The target is a glycosyltransferase family 32 protein from Klebsiella pneumoniae. Its binding site combines the face of a helix, a neighbouring strand and the loops around them.

Target sequence: MIPKIIHCIWLGGRELPALERKCIESWSIYNPDYKVIIWDEKNLVINDPEYNSAYEKKQWAYCADLARMKILYEYGGFYLDTDMEAIASFDNLLSYSFFAGKEDDEMINGAILGAEKDMNLYFLFMKK

The binder is a 112-residue nanobody that starts as: EVQLVESGGGLVQAGGSLRLSCVASGITVDRYNMAWYRQPPGNERDWVATIAADLTFYADSVKGRFTVSRDNAKNTLYLQMNSLEPEDTATYYCWDNFYEIWGQGTLVTVSS

A model of the two together, with the target as the first chain:
């Protein structure tokens, strides 16, 4: 089952803006027994030249795209961008081994990733 | 209202140990990231340790010597500090990353 952990990434050293804070609060409102991990430069360690190059160029969204796969591989759980608002519980997604979903009236109004620990998800980021 | 109250600081000899406590009210210590920071005299606050879900993370200067933990039943965050060195002298602060709330701090002085 997918662990009851919600991951997000916030890089660049700035304080979390009010909109993003409200979105993250919605995750806890609808999923009160889930834990939230906010990844930043202090707790995120990536040994990847592509990530390091993106970080030096301050390409935060690209850094997040690369890092979320490693996070889900190592820990499992759900990944959301900080601007995604929850509108329902994620409990009915827990039985999947992997989930990549679109907006749902009962769950979230944006894209969500969920995975069991140790799933290789790099194929999801192969784009033409 | 959210409050964080640190305690457990004091004077200790180099090589000694202390355990700091941070009692939270108005929030739960296990929902979001919780962290310890320290401010050496005349310096800015430095990150020490973070606990998030069941994961712990440490600054390189304290790895292997300090342990962050929590007791959810007491809504309390802990920092166990072993093998203390004079450069660990600082005011130690509990930090709630999400609400951006600091405690008042507890002073740790390590004498040589």
């Amino acid at each position: 089952m997918i662990p009851k952990i919600i991951h997000c990434i916030w890089l660049g050293g700035r304080e979390l803006p009010a909109l993003e804070r409200k979105c993250i609060e919605s995750w806890s409102i609808y999923n009160p027994d889930y834990k939230v991990i906010i990844w930043d430069e202090k707790n995120l360690v990536i040994n990847d030249p592509e990530y390091n190059s993106a970080y030096e160029k301050k390409q935060w969204a690209y850094c997040a795209d690369l890092a979320r796969m490693k996070i889900l591989y190592e820990y499992g759980g759900f990944y959301l961008d900080t601007d995604m608002e929850a509108i329902a519980s994620f409990d009915n997604l827990l039985s999947y081994s992997f989930f990549a979903g679109k907006e749902d009236d009962e769950m979230i109004n944006g894209a969500i990733l969920g995975a069991e620990k140790d799933m290789n998800l790099y194929f999801l980021f192969m784009k033409k | 209202e959210v409050q964080l109250v640190e305690s457990g600081g004091g004077l200790v000899q180099a090589g000694g140990s202390l355990r700091l406590s941070c009692v939270a009210s108005g929030i739960t210590v296990d929902r979001y990231n919780m962290a310890w920071y320290r401010q050496p005299p005349g310096n800015e606050r430095d990150w020490v340790a973070t606990i998030a879900a069941d994961l712990t993370f440490y600054a390189d200067s304290v790895k292997g010597r300090f342990t962050v933990s929590r007791d959810n039943a007491k809504n309390t965050l802990y920092l166990q500090m072993n093998s203390l060195e004079p450069e660990d002298t600082a005011t130690y602060y509990c930090w709630d990353n999400f609400y951006e709330i600091w405690g008042q701090g507890t002073l740790v002085t390590v004498s040589s």

Numbering is sequential along each chain, with no antibody scheme applied. All structures and binding changes here are computational predictions, not measurements.

## Candidate 1: N97H

In the binder's CDR3, N97 only grazes target I38. Is N97H a favourable change for binding?

Yes, it is predicted to be favourable, and this candidate becomes the working design. H97 rests against target I38 and hydrogen-bonds to target D40. The ring probably suits this spot because it offers a flat face to the hydrocarbon side chain and a polar nitrogen to the acid.

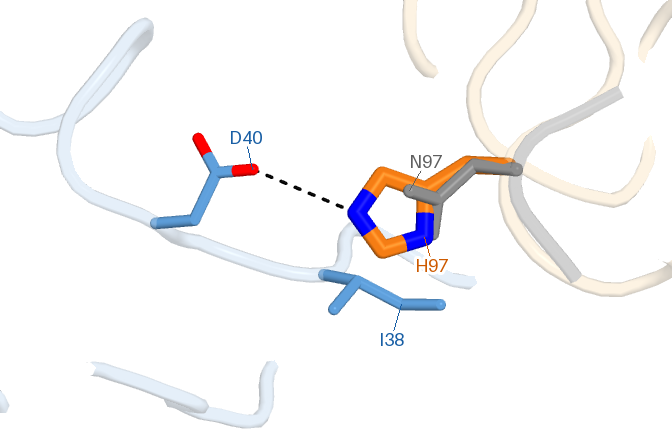
N97H beside target I38 and D40, with the old side chain gray, the new one orange and target residues blue. These views use one predicted model apiece and draw its polar contacts as dashes; only those that persist from model to model count as bonds in the text.

## Candidate 2: R31K+E100S

CDR1's R31 hydrogen-bonds to the target backbone at P32 and V36. CDR3's E100 forms a salt bridge with target R21 but lies against the like-charged target E15. Would R31K+E100S be a step backward?

No, the model calls it a step forward, and both substitutions are kept. K31 only brushes target S28 and V36, while S100 still contacts target E15. Binder F98 gains contact with target L16, though binder D30 and Y37 lose their packing against target K35 and K42, respectively. Relief of charge repulsion may explain the gain, but neither substitution is tested alone.

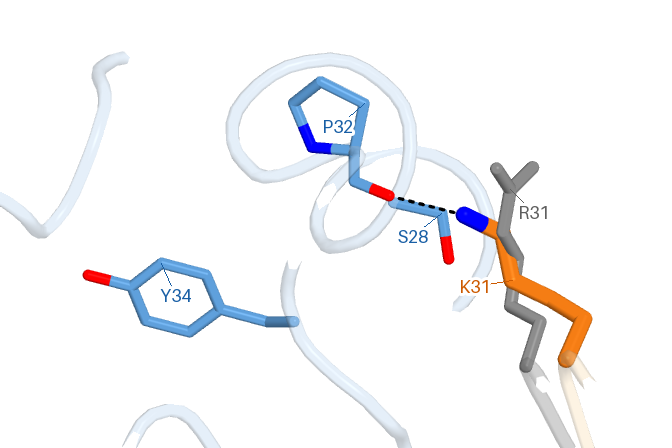
R31K with target S28, P32 and Y34.

## Candidate 3: F98N

CDR3's F98 nestles among target L16, R21, I24 and E25, with a backbone hydrogen bond to that arginine. What is the binding outcome of F98N?

A predicted reduction, so F98 stays. N98 keeps the backbone bond but none of the packing, although binder H97 now reaches target L16. Asparagine is probably too small and polar to cover this patch.

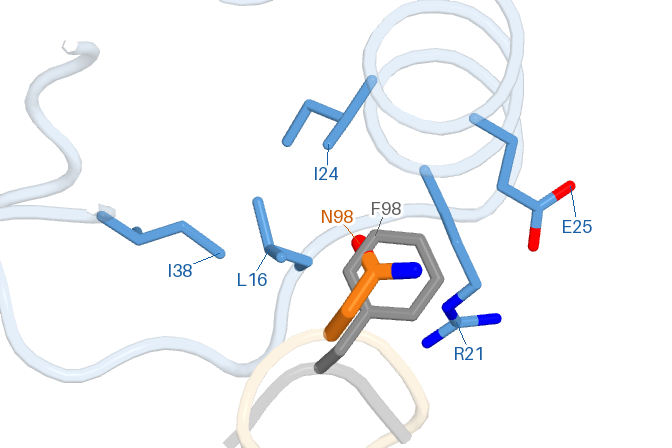
F98N among target L16, R21, I24 and E25.

## Candidate 4: F57Y+S100Q

CDR2's F57 lies against target W39 and N43, and binder S100 against target E15. Does F57Y+S100Q favour binding?

No, the prediction is unfavourable, and neither is kept. Both new residues retain the old partners. Binder D30 and K31 gain contacts, but binder H97 loses its bond to target D40, and binder F98 loses target L16. These CDR3 losses may outweigh the gains, though the pair cannot show which substitution is responsible.

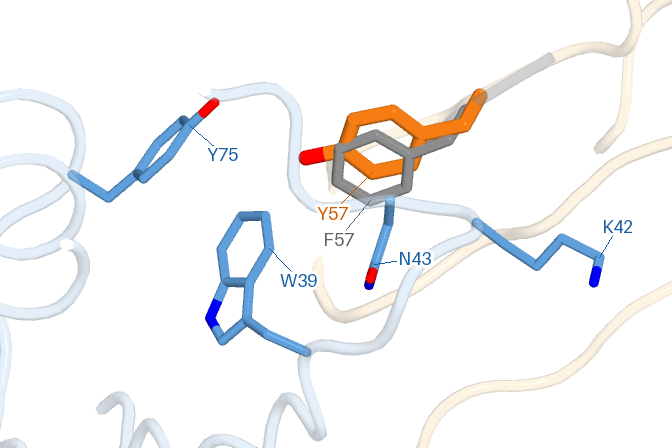
F57Y with target W39, K42, N43 and Y75.

## Candidate 5: N33Y+H97N

CDR1's N33 sits against target I38 and hydrogen-bonds to its backbone. Binder H97 touches the same isoleucine and bonds to target D40. Would N33Y+H97N set the binder back?

Yes, predicted binding worsens sharply, and the pair is dropped. The model cannot place the binder reliably, so there are no contacts to interpret. H97N undoes an earlier gain, and tyrosine may be too bulky so near the target strand, but their effects cannot be separated.

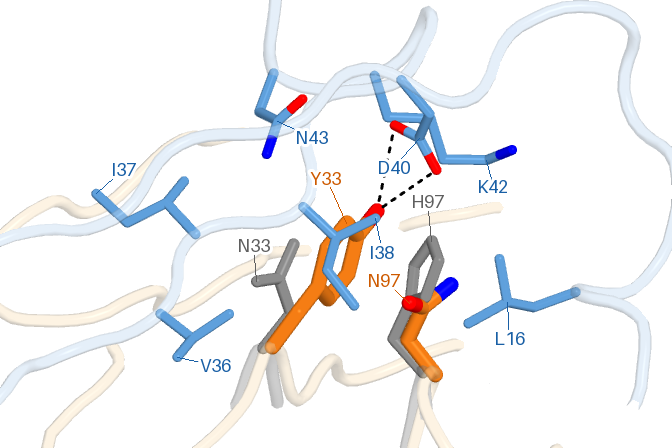
N33Y+H97N near target V36, I37, I38 and D40.

## Candidate 6: F57Y

Binder F57 contacts target W39 and N43. What does F57Y alone do to binding?

It reduces predicted binding, so F57 stays. Y57 keeps both partners. Binder K31 gains contact with target S28 and a bond to the backbone of target Y34, while binder F98 loses target L16. The local contacts do not explain the result, though the added hydroxyl may be costly because it finds no hydrogen-bond partner on the target.

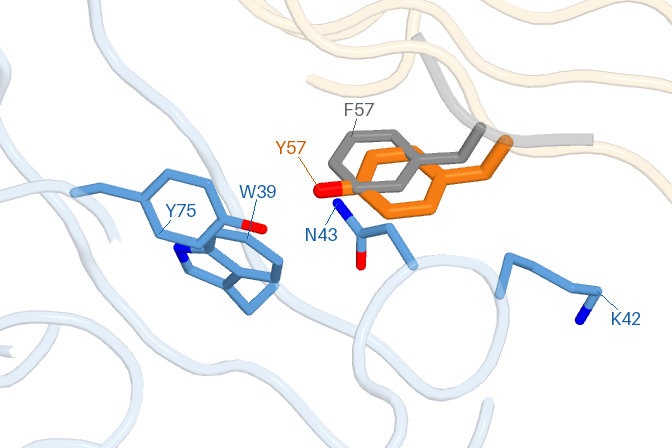
F57Y beside target W39, K42, N43 and Y75.

## Candidate 7: F98Y

The ring of binder F98 meets target L16, R21, I24 and E25. Is F98Y a favourable substitution?

No, it is computed to be unfavourable and is discarded. Y98 hydrogen-bonds to the backbone of target R21 and still lies against that residue and target I24, but loses the other two partners. Accommodating the hydroxyl probably shifts the ring away from part of the patch.

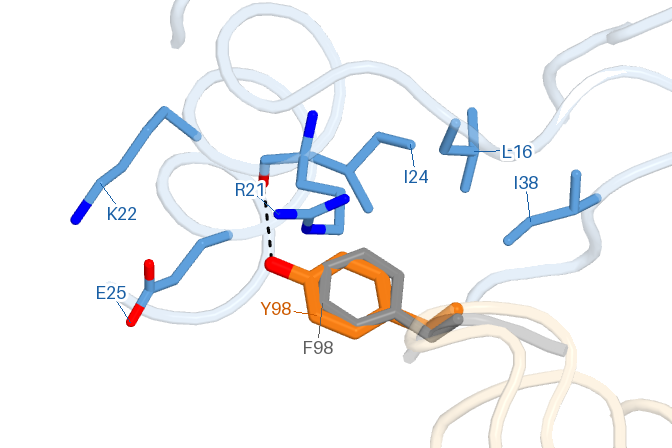
F98Y among target L16, R21, K22, I24 and E25.

## Candidate 8: A53V+F98Y

CDR2's A53 tucks against target K35 and I37, while binder F98 covers target L16, R21, I24 and E25. Would A53V+F98Y be a step backward?

Yes, a large one in the model, and neither is kept. No dependable arrangement of the complex emerges. Since F98Y alone costs less, A53V appears to add harm in this combination, perhaps because branched valine crowds a space suited to a methyl group.

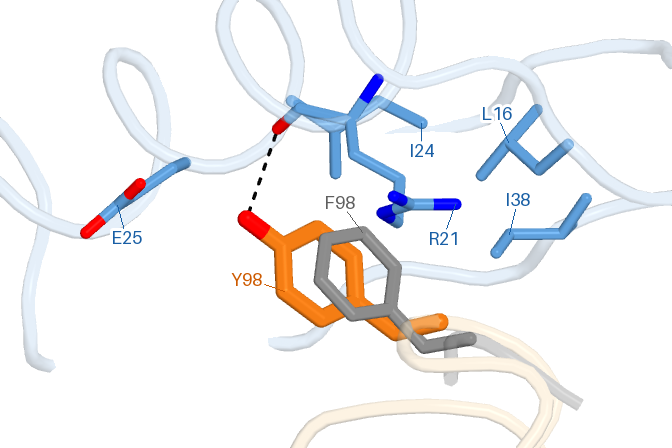
F98Y with target L16, R21, I24, E25 and I38.

## Candidate 9: N33Q

Binder N33 engages target I38 through packing and a hydrogen bond to its backbone. What is the binding outcome of N33Q?

A large predicted reduction, so N33 stays. Q33 makes the same contacts, but neighbouring binder Y32 loses its hold on target I24, S28 and V36. Glutamine's extra methylene probably preserves the bond only by displacing CDR1, so even a conservative substitution can cost a neighbour its contacts.

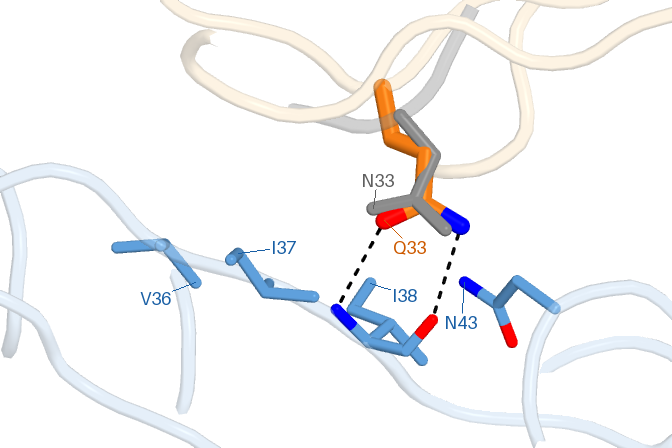
N33Q beside target V36, I37, I38 and N43.

## Candidate 10: F57M

Binder F57 sets its ring against target W39 and N43. Is F57M favourable for binding?

No, it is predicted to be strongly unfavourable, and F57 remains. M57 reaches target N43 but no longer the tryptophan. A flexible chain probably cannot replace the broad, rigid surface that one aromatic ring offers another.

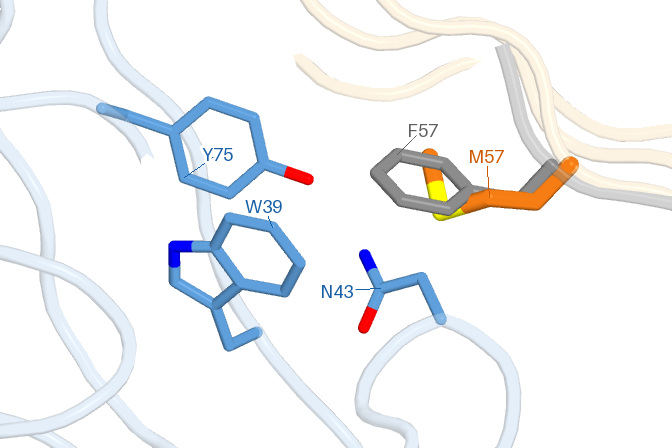
F57M with target W39, N43 and Y75.

## Candidate 11: F98M

Binder F98 contacts target L16, R21, I24 and E25, and its backbone bonds to the arginine. Would F98M set the binder back?

No, it is a predicted step forward, and M98 joins the working design. It keeps the backbone bond and the packing with target R21, I24 and E25, though not L16. Binder K31 also settles against target S28. Methionine is nonpolar like phenylalanine, and its flexibility may fit it better to the helix, where even charged residues offer hydrocarbon stems.

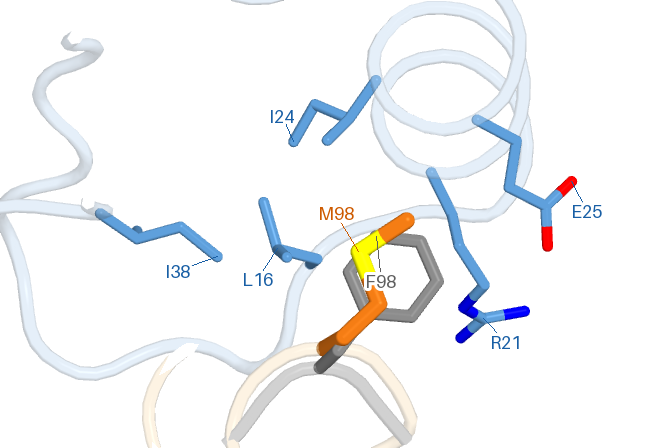
F98M among target L16, R21, I24 and E25.

## Candidate 12: L55Y

CDR2's L55 touches target I37, W39 and Y75. How does binding respond to L55Y?

The model shows no meaningful shift, and L55 stays. Y55 retains only target Y75. Contact between the two aromatic rings may make up for the lost partners.

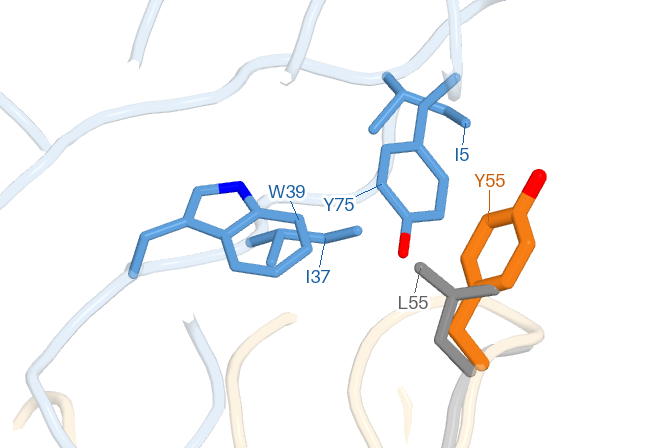
L55Y near target I5, I37, W39 and Y75.

## Candidate 13: Y32T+S100G

CDR1's Y32 spans target I24 and V36 and hydrogen-bonds to target S28. Binder S100 touches target E15. Is Y32T+S100G a favourable change?

No, the prediction is strongly unfavourable, and both are dropped. T32 has no lasting contact with the target, and G100 only skims target E15. Binder K31 loses target S28 and V36, and binder M98 loses target E25, though binder H97 gains target L16. Removing a ring that bridges helix and strand is a plausible cause, but glycine may also loosen CDR3.

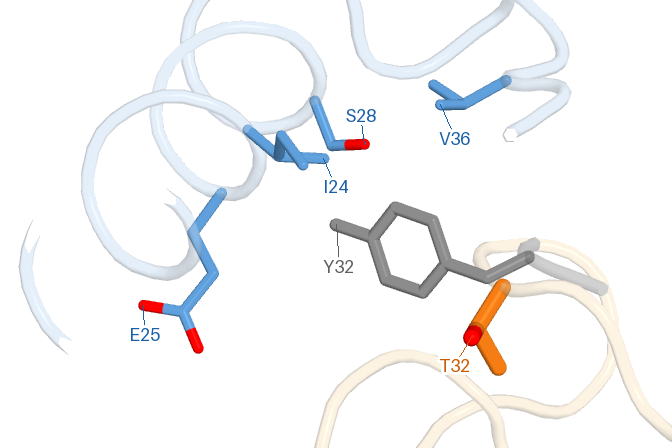
Y32T with target I24, E25, S28 and V36.

## Candidate 14: M98R

Binder M98 lies along target R21, I24 and E25, with a backbone bond to the first. Would M98R be a step backward?

Yes, modelled binding worsens greatly, so M98 stays. R98 contacts only target E25, and binder Y99 loses its packing against target R21. The new positive charge is probably repelled by that arginine and poorly suited to the nonpolar target I24.

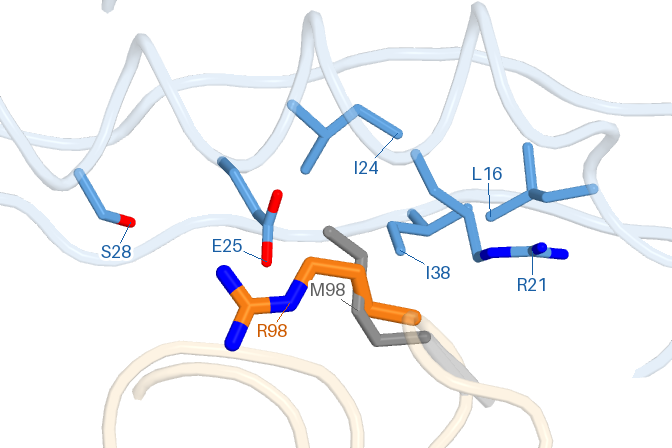
M98R among target L16, R21, I24, E25 and S28.

## Candidate 15: D30T

CDR1's D30 makes a salt bridge and a backbone hydrogen bond with target K35. What is the binding outcome of D30T?

No meaningful shift is predicted, and D30 stays. T30 makes no consistent target contact, and binder K31 loses its backbone bond to target V36. These polar links may add little because water can satisfy the same groups.

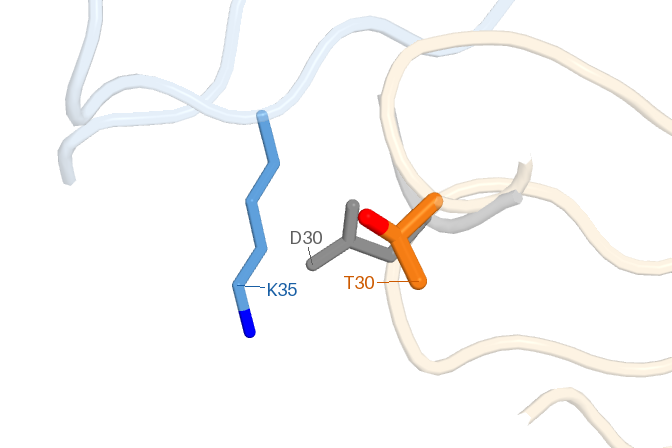
D30T beside target K35.

## Candidate 16: Y32D+S100G

Binder Y32 engages target I24, S28 and V36, while binder S100 meets target E15. Does Y32D+S100G favour binding?

No, it is computed to be strongly unfavourable, and neither is kept. The model finds no trustworthy placement for the binder. Aspartate would put a charge beside nonpolar side chains, a likely penalty. However, both substitutions of binder Y32 come with S100G, so the blame cannot be assigned to either position alone.

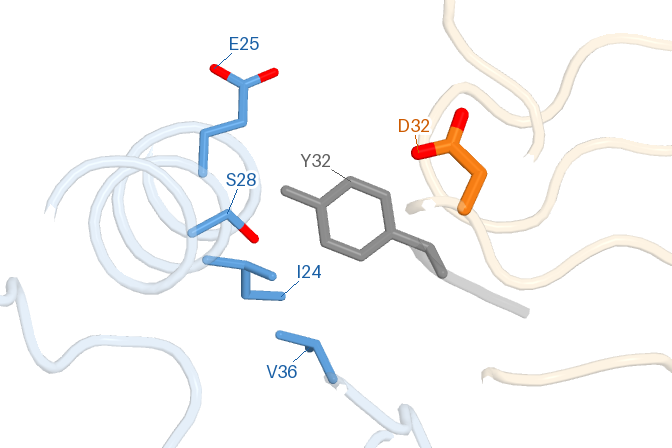
Y32D with target I24, E25, S28 and V36.

## Candidate 17: D30S+L55F

Binder D30 pairs with target K35, and binder L55 touches target I37, W39 and Y75. Would D30S+L55F set the binder back?

No, the prediction is more like standing still, and the working design is unchanged. S30 has no stable target contact, but binder D54 takes up a salt bridge with target K35. F55 meets target I5, I37 and Y75. These exchanges may roughly balance, consistent with the earlier tolerance at both positions.

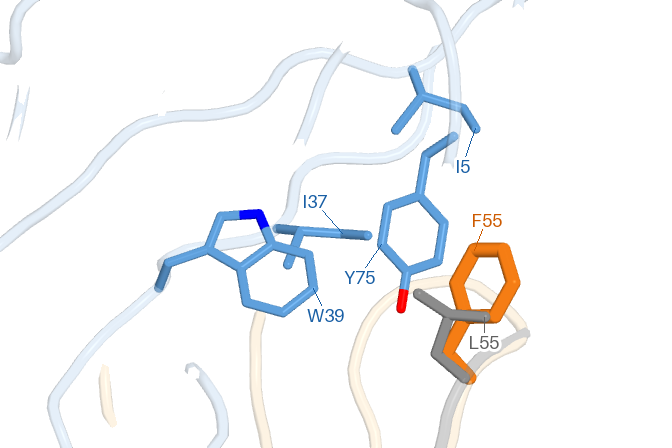
L55F near target I5, I37, W39 and Y75.

## What this target wants

The best design is candidate 11, carrying R31K+N97H+F98M+E100S. It is predicted to bind far better than the start, with a confidently modelled interface.

Final sequence: EVQLVESGGGLVQAGGSLRLSCVASGITVDKYNMAWYRQPPGNERDWVATIAADLTFYADSVKGRFTVSRDNAKNTLYLQMNSLEPEDTATYYCWDHMYSIWGQGTLVTVSS

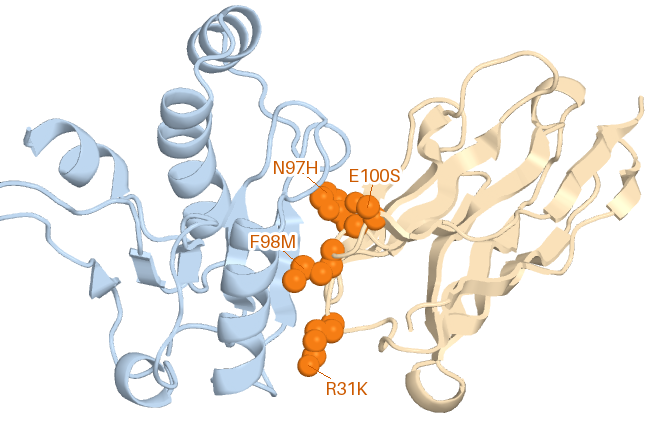
The final complex, with the target pale blue, the binder pale orange and side chains that differ from the start as orange spheres.

Along the target strand, the predictions favour a close fit. Binder position 33 does best with asparagine's short amide bonding to the backbone of target I38, and position 97 with histidine reaching target I38 and D40. Binder position 57 prefers phenylalanine against target W39, over either tyrosine or methionine.

On the target helix, they favour a sizeable nonpolar side chain at binder position 98, with methionine ahead of phenylalanine. Binder Y32, bridging helix and strand, and the small A53 also look worth preserving, although that evidence comes from paired substitutions. Binder K31 and S100 are favoured as a pair, possibly because serine removes an acid from beside target E15.

There is more freedom at binder position 30, which tolerates small polar residues, and at 55, which accepts leucine or an aromatic ring. The predictions argue against lengthening binder residue 33, placing a polar or charged group at 98, and removing the ring at 57 or adding a hydroxyl to it.